Mutating a nanobody against a STAS domain protein

The target is a STAS domain-containing protein from Methanomicrobiales. Its site spans helices, strands and loops, mixing hydrophobic and charged side chains with exposed backbone.

Target sequence: MEITTTEIENIQIIKISGRIDSSTAPDAEETLRGYAQSEEGPVIIDGSELKYISSGGLRVLLTIEKEIAKEGRHIILCSLRPDVEKIFRLTGFSSIFSIHPSIDAAVAHLRG

Starting nanobody: EVQLLESGGGEVQPGGSLRLSCAASGFTFSPKVMSWYRQAPGKQREWVSTIYLLGFALYAESVKGRFTISRDNAKNTLYLQMSSLRAEDTAVYYCATAEAGGYLSRRGGNGYWGQGTLVTVKP

Computed backbone of the complex, before any changes:
């Protein structure tokens, strides 16, 4: 599992690659919290290379969402693979997280 | 156009209860995230509670157990049931939404704010 960042139009995009499972979830939580604390806008996650997410991985995302919601900030997911997006839908997390088909769609949504 | 209109504020004795409402209009879809904030005189606006589309809710520690957030998606209406009110709950209460999971910003990102409703808890 690898977490990297890129910047598009002064918006930081967090890319998660590989798998978020019980063995990688603690590292994912610490890394994502670090990025969320260094940002002031939404936490935008590019999931184009995210191959799998476990229930522990979903709880990491929810933990971060709870922390940033106090500031009026929220996680935005984009480019999820169909199998991964289905996990969000089946677990009900699609009612919490904003999910977009691409980075461009997510950025367009933020601009209004 | 998007509008948020708060109501239900007023004066109440300590230990009393009030129910705030926020009517939301102009949205194509029910907002995924709706929130209450409050601002006491001379203080910064503070987060009170957030509710997600299917009823998952978060609360500030200062109001947990005393306030209940709820929403009626058919009416696009947000509620805040306040009980065991204290003098420190005196504030203008604002309804806010970050449409589709965006974020709230005073600079007008993808969030919207109401005009506020005043709640006064008498000393």
């Amino acid at each position: 599992m690898e977490i990297t960042t890129t910047e598009i139009e002064n918006i930081q995009i967090i890319k998660i690659s590989g798998r978020i499972d019980s063995s990688t979830a603690p590292d994912a939580e610490e890394t994502l919290r670090g990025y969320a604390q260094s940002e002031e806008g939404p936490v935008i996650i590019d999931g184009s290379e995210l191959k799998y997410i476990s229930s522990g991985g979903l709880r990491v995302l929810l933990t971060i969402e709870k922390e940033i919601a106090k500031e009026g900030r929220h996680i935005i997911l984009c480019s999820l693979r169909p199998d991964v997006e289905k996990i969000f839908r089946l677990t009900g997390f699609s009612s919490i997280f904003s999910i977009h088909p691409s980075i461009d769609a997510a950025v367009a949504h933020l601009r209004g | 156009e998007v509008q948020l209109l708060e109501s239900g504020g007023g004066e109440v004795q300590p230990g009393g209860s009030l129910r705030l409402s926020c009517a939301a209009s102009g949205f194509t879809f029910s907002p995924k995230v709706m929130s209450w904030y409050r601002q006491a005189p001379g203080k910064q606006r503070e987060w009170v509670s957030t509710i997600y589309l299917l009823g998952f809710a978060l609360y500030a520690e200062s109001v947990k157990g005393r306030f209940t957030i709820s929403r009626d998606n058919a009416k696009n209406t947000l509620y805040l049931q306040m009980s065991s009110l204290r003098a420190e709950d005196t504030a203008v209460y604002y309804c806010a939404t970050a449409e589709a999971g965006g974020y709230l910003s005073r600079r007008g990102g993808n969030g919207y704010w109401g005009q506020g409703t005043l709640v006064t808890v008498k000393p």

All structures and binding outcomes here are computed predictions, not measurements. Residues are numbered sequentially along each chain, not by an antibody scheme.

At the start, the binder's CDR2 loop lies against the target's helices, CDR1 meets target His74 and Phe97, and CDR3 reaches target Pro42, Gly72, His109 and Leu110. Each step mutates the working design, the best binder so far, and is compared with it.

Would Phe29→Ser + Glu99→Gly + Ala100→Pro help or hurt the interaction? It is predicted to hurt badly, leaving no reliable binding pose. Binder Ala100 makes a backbone hydrogen bond to target His109, which Glu99 grazes, while Phe29 has no steady contact. Proline restricts the backbone and may disturb that bond, though any of the mutations could contribute.

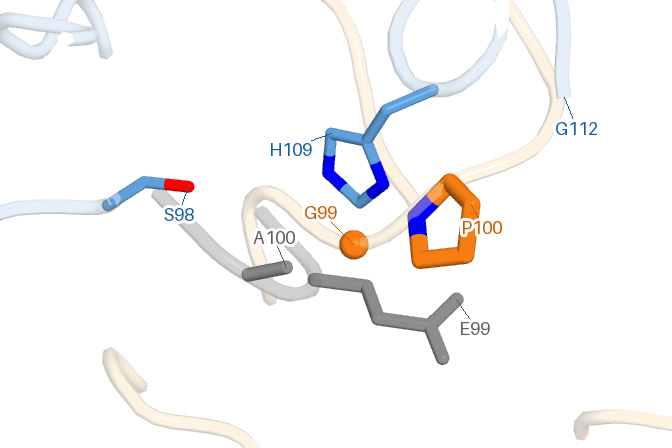
Ala100→Pro + Glu99→Gly on the earlier pose, with old side chains gray, new ones orange, and target Ser98, His109 and Gly112 blue. These views use one predicted model apiece and draw its polar contacts as dashes; the text goes by what most predictions agree on, which may be fewer bonds.

What is the binding outcome of Pro31→Glu + Glu99→Pro + Ala100→Leu? Predicted binding improves, and this becomes the working design. Leu100 keeps alanine's backbone bond to target His109, adds one to Ser98, and lies along target Ser95, Ile96, Phe97 and Ser98. Pro99 settles against target His109, while position 31 still has no steady contact. Leucine plausibly fills space that alanine leaves empty, but the gain belongs to the mutations together.

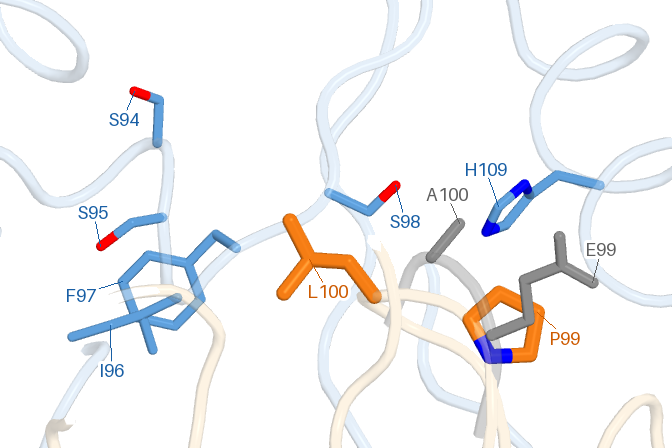
Ala100→Leu + Glu99→Pro beside target Ser94 through Ser98 and His109.

Keep, cut or indifferent: Tyr52→Leu + Gly102→Lys + Asn110→Gly? Cut; modelled binding is far worse, with no dependable pose. Binder Tyr52 hydrogen-bonds to target Glu65 and touches His74 and Ile96, while binder Asn110 bonds to the backbone of target His109. Their replacements have no side-chain group for those bonds, and lysine may crowd the spot where Gly102 skims the target.

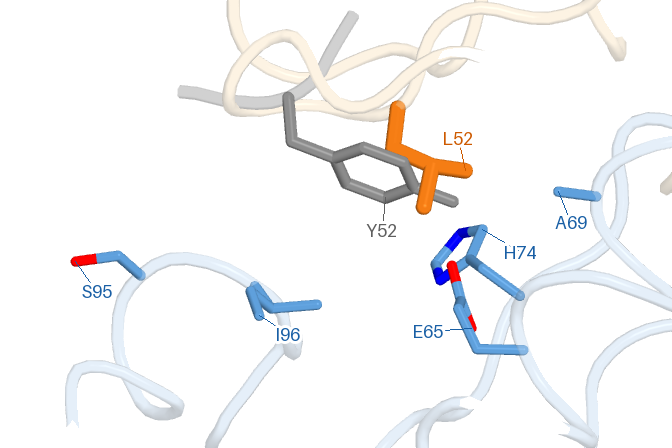
Tyr52→Leu near target Glu65, His74 and Ile96.

How does Tyr103→Pro + Leu104→Tyr affect binding strength? Predicted strength falls sharply, and the binder's placement becomes uncertain. Tyr103 rests on target Pro42 and Leu110, and the backbone of Leu104 bonds to that of target Gly72. Proline removes the aromatic ring and may distort the neighbouring bond.

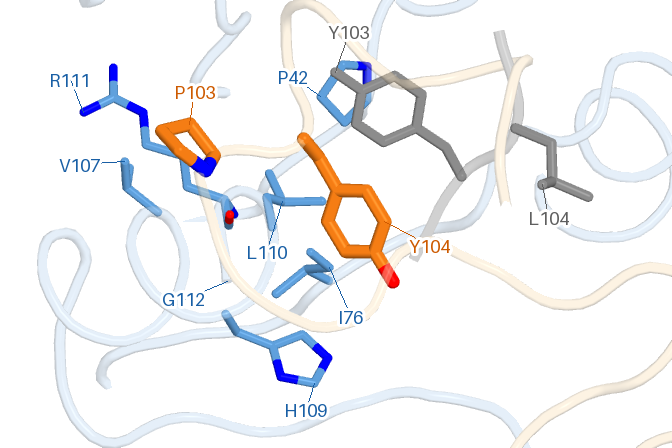
Tyr103→Pro + Leu104→Tyr on the earlier pose, near target Pro42, His109 and Leu110.

Does Leu104→His alone help or hurt? It hurts greatly in the prediction, and no convincing pose remains. Histidine could in principle make the same backbone bond to target Gly72, so the contacts do not explain the loss. Leucine may help shape the loop.

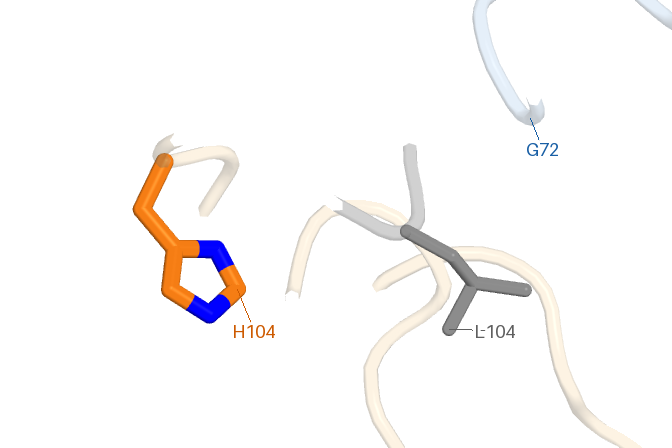
Leu104→His on the earlier pose, beside target Gly72.

How does binding fare with Leu53→Pro? It is predicted to weaken. Either residue only brushes target Ser95, but binder Leu100 loses its packing against target Ser95 and Ile96, and Pro99 against target His109. Although binder Val33 gains contact with target His74, the binder may sit less snugly overall.

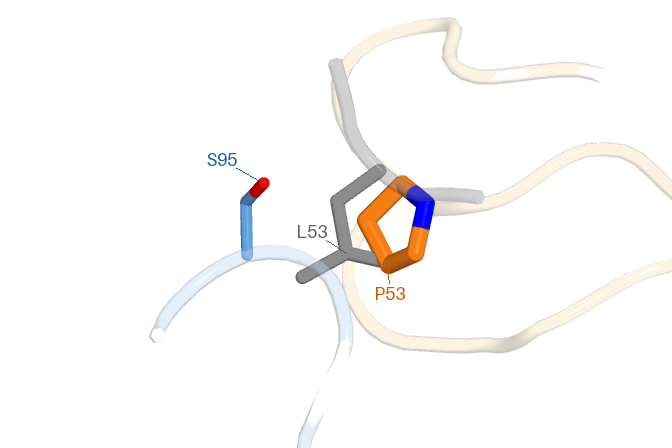
Leu53→Pro beside target Ser95.

What is the call on Thr50→Gln + Gly102→Gln + Asn110→Val? Cut; expected binding is much worse, without a trustworthy pose. Valine cannot reproduce the hydrogen bond from binder Asn110 to the backbone of target His109. Thr50 has no steady contact and Gly102 only faint ones, yet the larger glutamines may not fit.

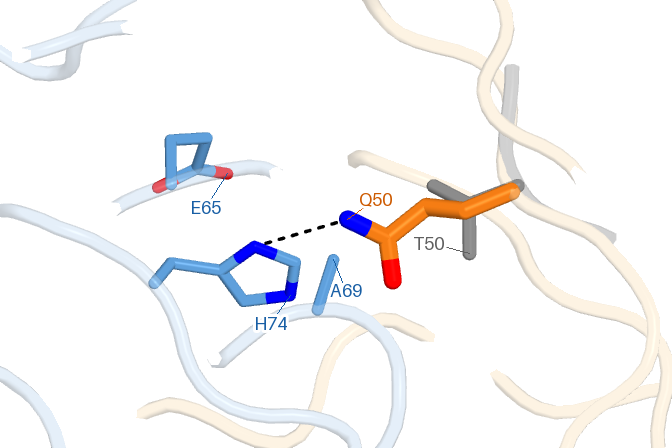
Thr50→Gln near target Glu65, Ala69 and His74.

What does Val33→Ile do to binding strength? Predicted strength increases, and the mutation joins the working design. Valine by now scarcely reaches target His74, whereas isoleucine, one carbon larger, rests against it, which probably explains the gain. Binder Tyr103 also trades target Leu110 for Arg73, and Pro99 loses its packing against target His109.

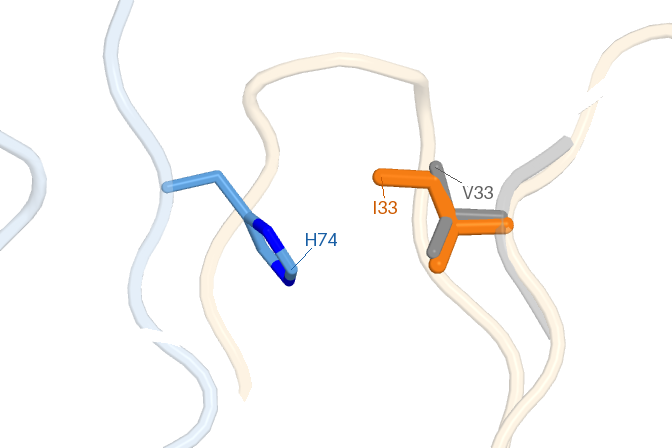
Val33→Ile beside target His74.

Would Leu53→Pro + Arg106→Leu help or hurt? It hurts modelled binding. Position 53 still grazes target Ser95, and position 106 has no steady contact either way. The cost may be indirect: binder Leu100 loses its packing against target Ser98, and binder Asn110 loses a bond to the backbone of target Leu110.

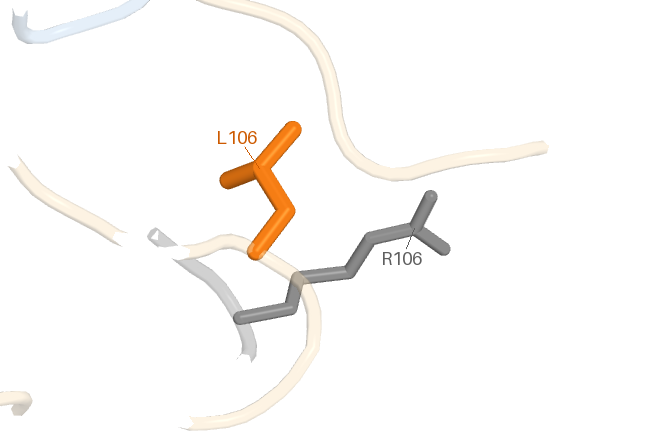
Arg106→Leu, with no target residue close enough to draw.

How would you characterise Leu54→His + Gly102→Ser? Predicted binding is severely impaired. Histidine retains leucine's contact with target Ser95, while Ser102 skims target Gly41 instead of Gly72, Arg73 and His74. Binder Tyr103 leaves target Pro42, and binder Asn110 loses its bond to target Leu110. This suggests a displaced CDR3, though neither mutation is tested alone.

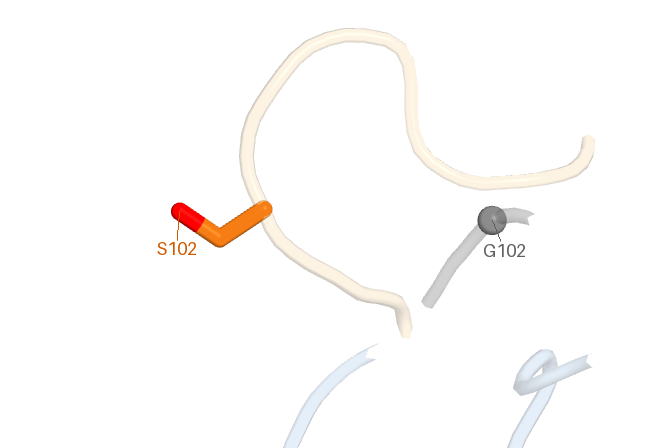
Gly102→Ser with the old binder laid onto the new pose and no target residue near enough to draw.

Should Phe56→Asn + Leu58→Asp + Tyr103→Asn be kept or cut? Cut; computed binding is far worse, and no pose is convincing. Phe56 covers target Leu62 and Ile96, Leu58 leans on target Lys66, and Tyr103 meets target Gly41, Pro42 and Arg73. Short polar replacements probably give up too much packing, whatever attraction aspartate might have for lysine.

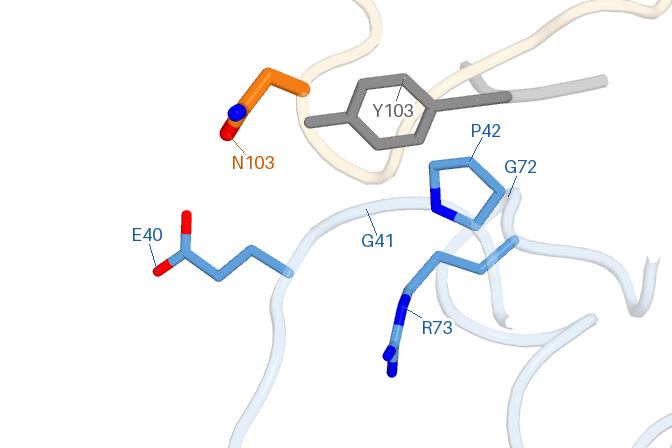
Tyr103→Asn on the earlier pose, near target Gly41, Pro42 and Arg73.

What is the impact of Lys32→Asn + Leu53→Pro on binding strength? It is predicted to rise, and both mutations enter the working design. Neither lysine nor asparagine has a steady contact at this stage, and position 53 still just brushes target Ser95, so the contacts offer no explanation. Proline's earlier setbacks hint that Asn32 or the pairing matters, but Asn32 is never tried alone.

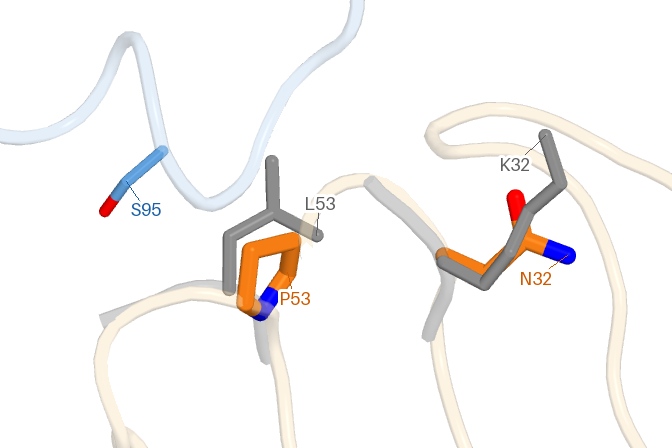
Lys32→Asn + Leu53→Pro with target Ser95.

Is Gly102→Tyr a help or a hindrance? A large hindrance, by the prediction. Glycine skims target Gly72, Arg73 and His74, whereas tyrosine only grazes target Leu110. Binder Leu100 gains packing against target His109 but loses Ser95, Ile96 and Phe97. The loop probably needs glycine's small size or flexibility to seat that leucine.

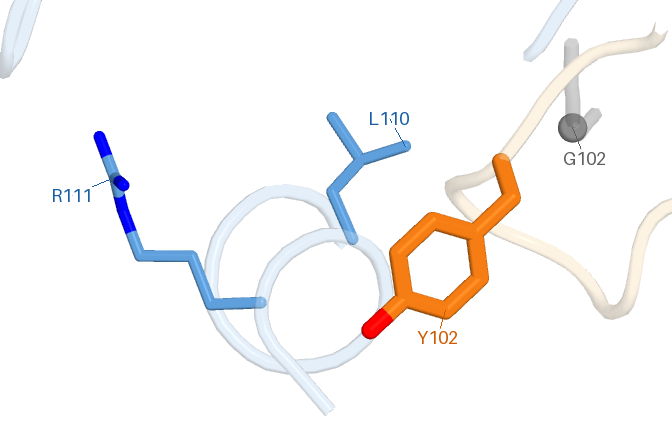
Gly102→Tyr with the old binder laid onto the new pose, near target Leu110 and Arg111.

What becomes of binding with Arg107→Gly? It is predicted to stay about the same, so the working design keeps arginine. Neither residue contacts the target steadily, which may explain the tolerance. Binder Leu104 gains packing against target Gly72 without evident benefit.

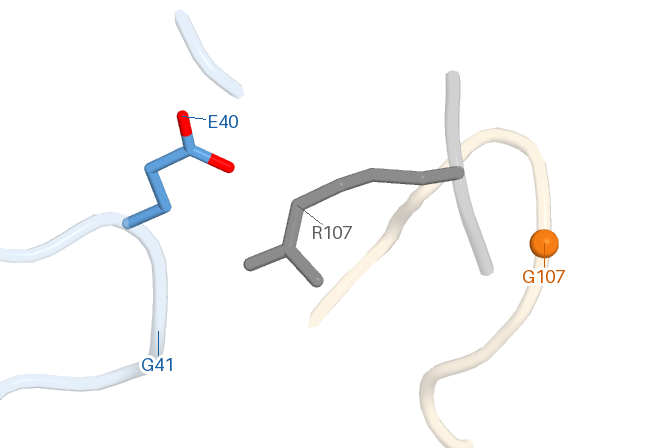
Arg107→Gly near target Glu40 and Gly41.

Is Tyr52→Val one to keep or cut? Cut; predicted binding worsens greatly, and the pose becomes unreliable. Tyrosine's hydroxyl can bond to target Glu65 while its ring lies against Glu65 and Ile96. Valine, like the leucine tried earlier, has neither feature, so both reach and bonding are likely lost.

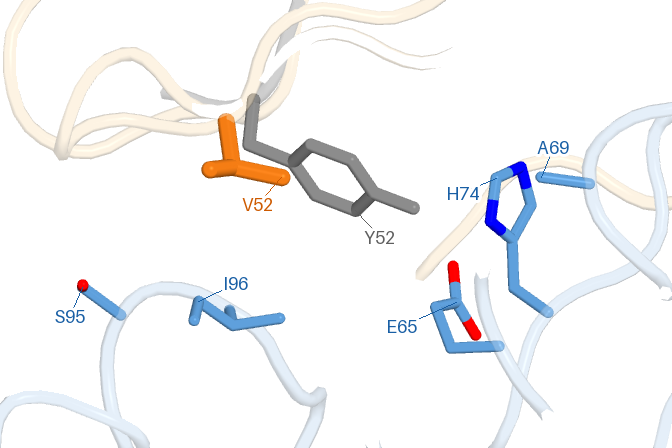
Tyr52→Val near target Glu65, His74 and Ile96.

How does binding strength respond to Ile33→Gln + Leu54→Asn + Leu100→His? It drops steeply in the model. Gln33 stays against target His74 and even adds a hydrogen bond, and Asn54 still meets target Ser95. His100, however, holds only target His109, giving up leucine's packing along Ser95 through Ser98 and its bond to Ser98. That loss is the likeliest cause, though it is not isolated.

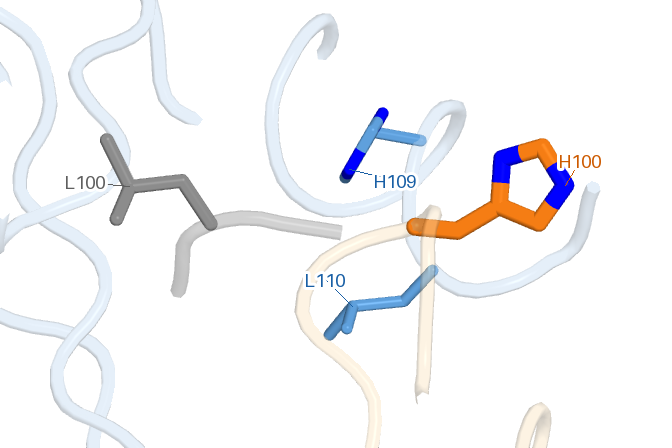
Leu100→His with the old binder laid onto the new pose, near target His109 and Leu110.

Which design comes out best? The one carrying Pro31→Glu + Lys32→Asn + Val33→Ile + Leu53→Pro + Glu99→Pro + Ala100→Leu. It is predicted to bind far better than the start, with a confidently modelled interface.

Final sequence: EVQLLESGGGEVQPGGSLRLSCAASGFTFSENIMSWYRQAPGKQREWVSTIYPLGFALYAESVKGRFTISRDNAKNTLYLQMSSLRAEDTAVYYCATAPLGGYLSRRGGNGYWGQGTLVTVKP

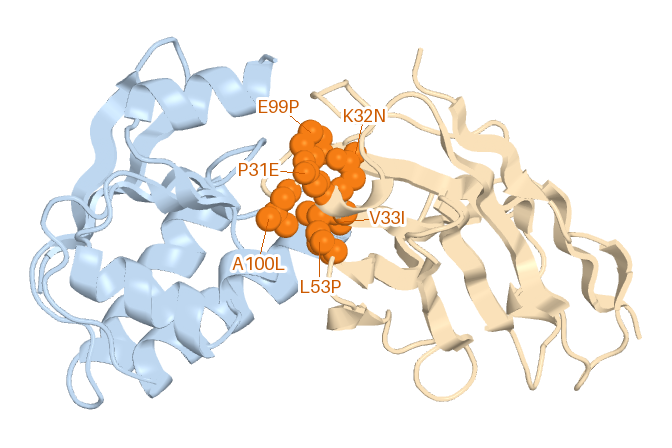
The final complex, with the target pale blue, the binder pale orange, and side chains that differ from the start as orange spheres.

What does this target want from a binder? The predictions favor hydrophobic packing secured by hydrogen bonds, many of them to the target's backbone. In CDR1 and CDR2, that means isoleucine at 33 against target His74, tyrosine at 52 bridging target Glu65 and Ile96, and nonpolar side chains at 54, 56 and 58 over target Ser95, Leu62, Ile96 and Lys66. Framework Trp47 adds contact with target Lys70.

In CDR3, they favor leucine at 100 along target Ser95 through Ser98, glycine at 102, an aromatic ring at 103 near target Pro42, leucine at 104 beside target Gly72, and asparagine at 110 bonding to the backbone of target His109 and Leu110. They argue against shrinking binder Tyr52, enlarging Gly102 or replacing Leu104 with histidine. Making the packing residues polar also fares poorly, although that evidence comes from combined mutations.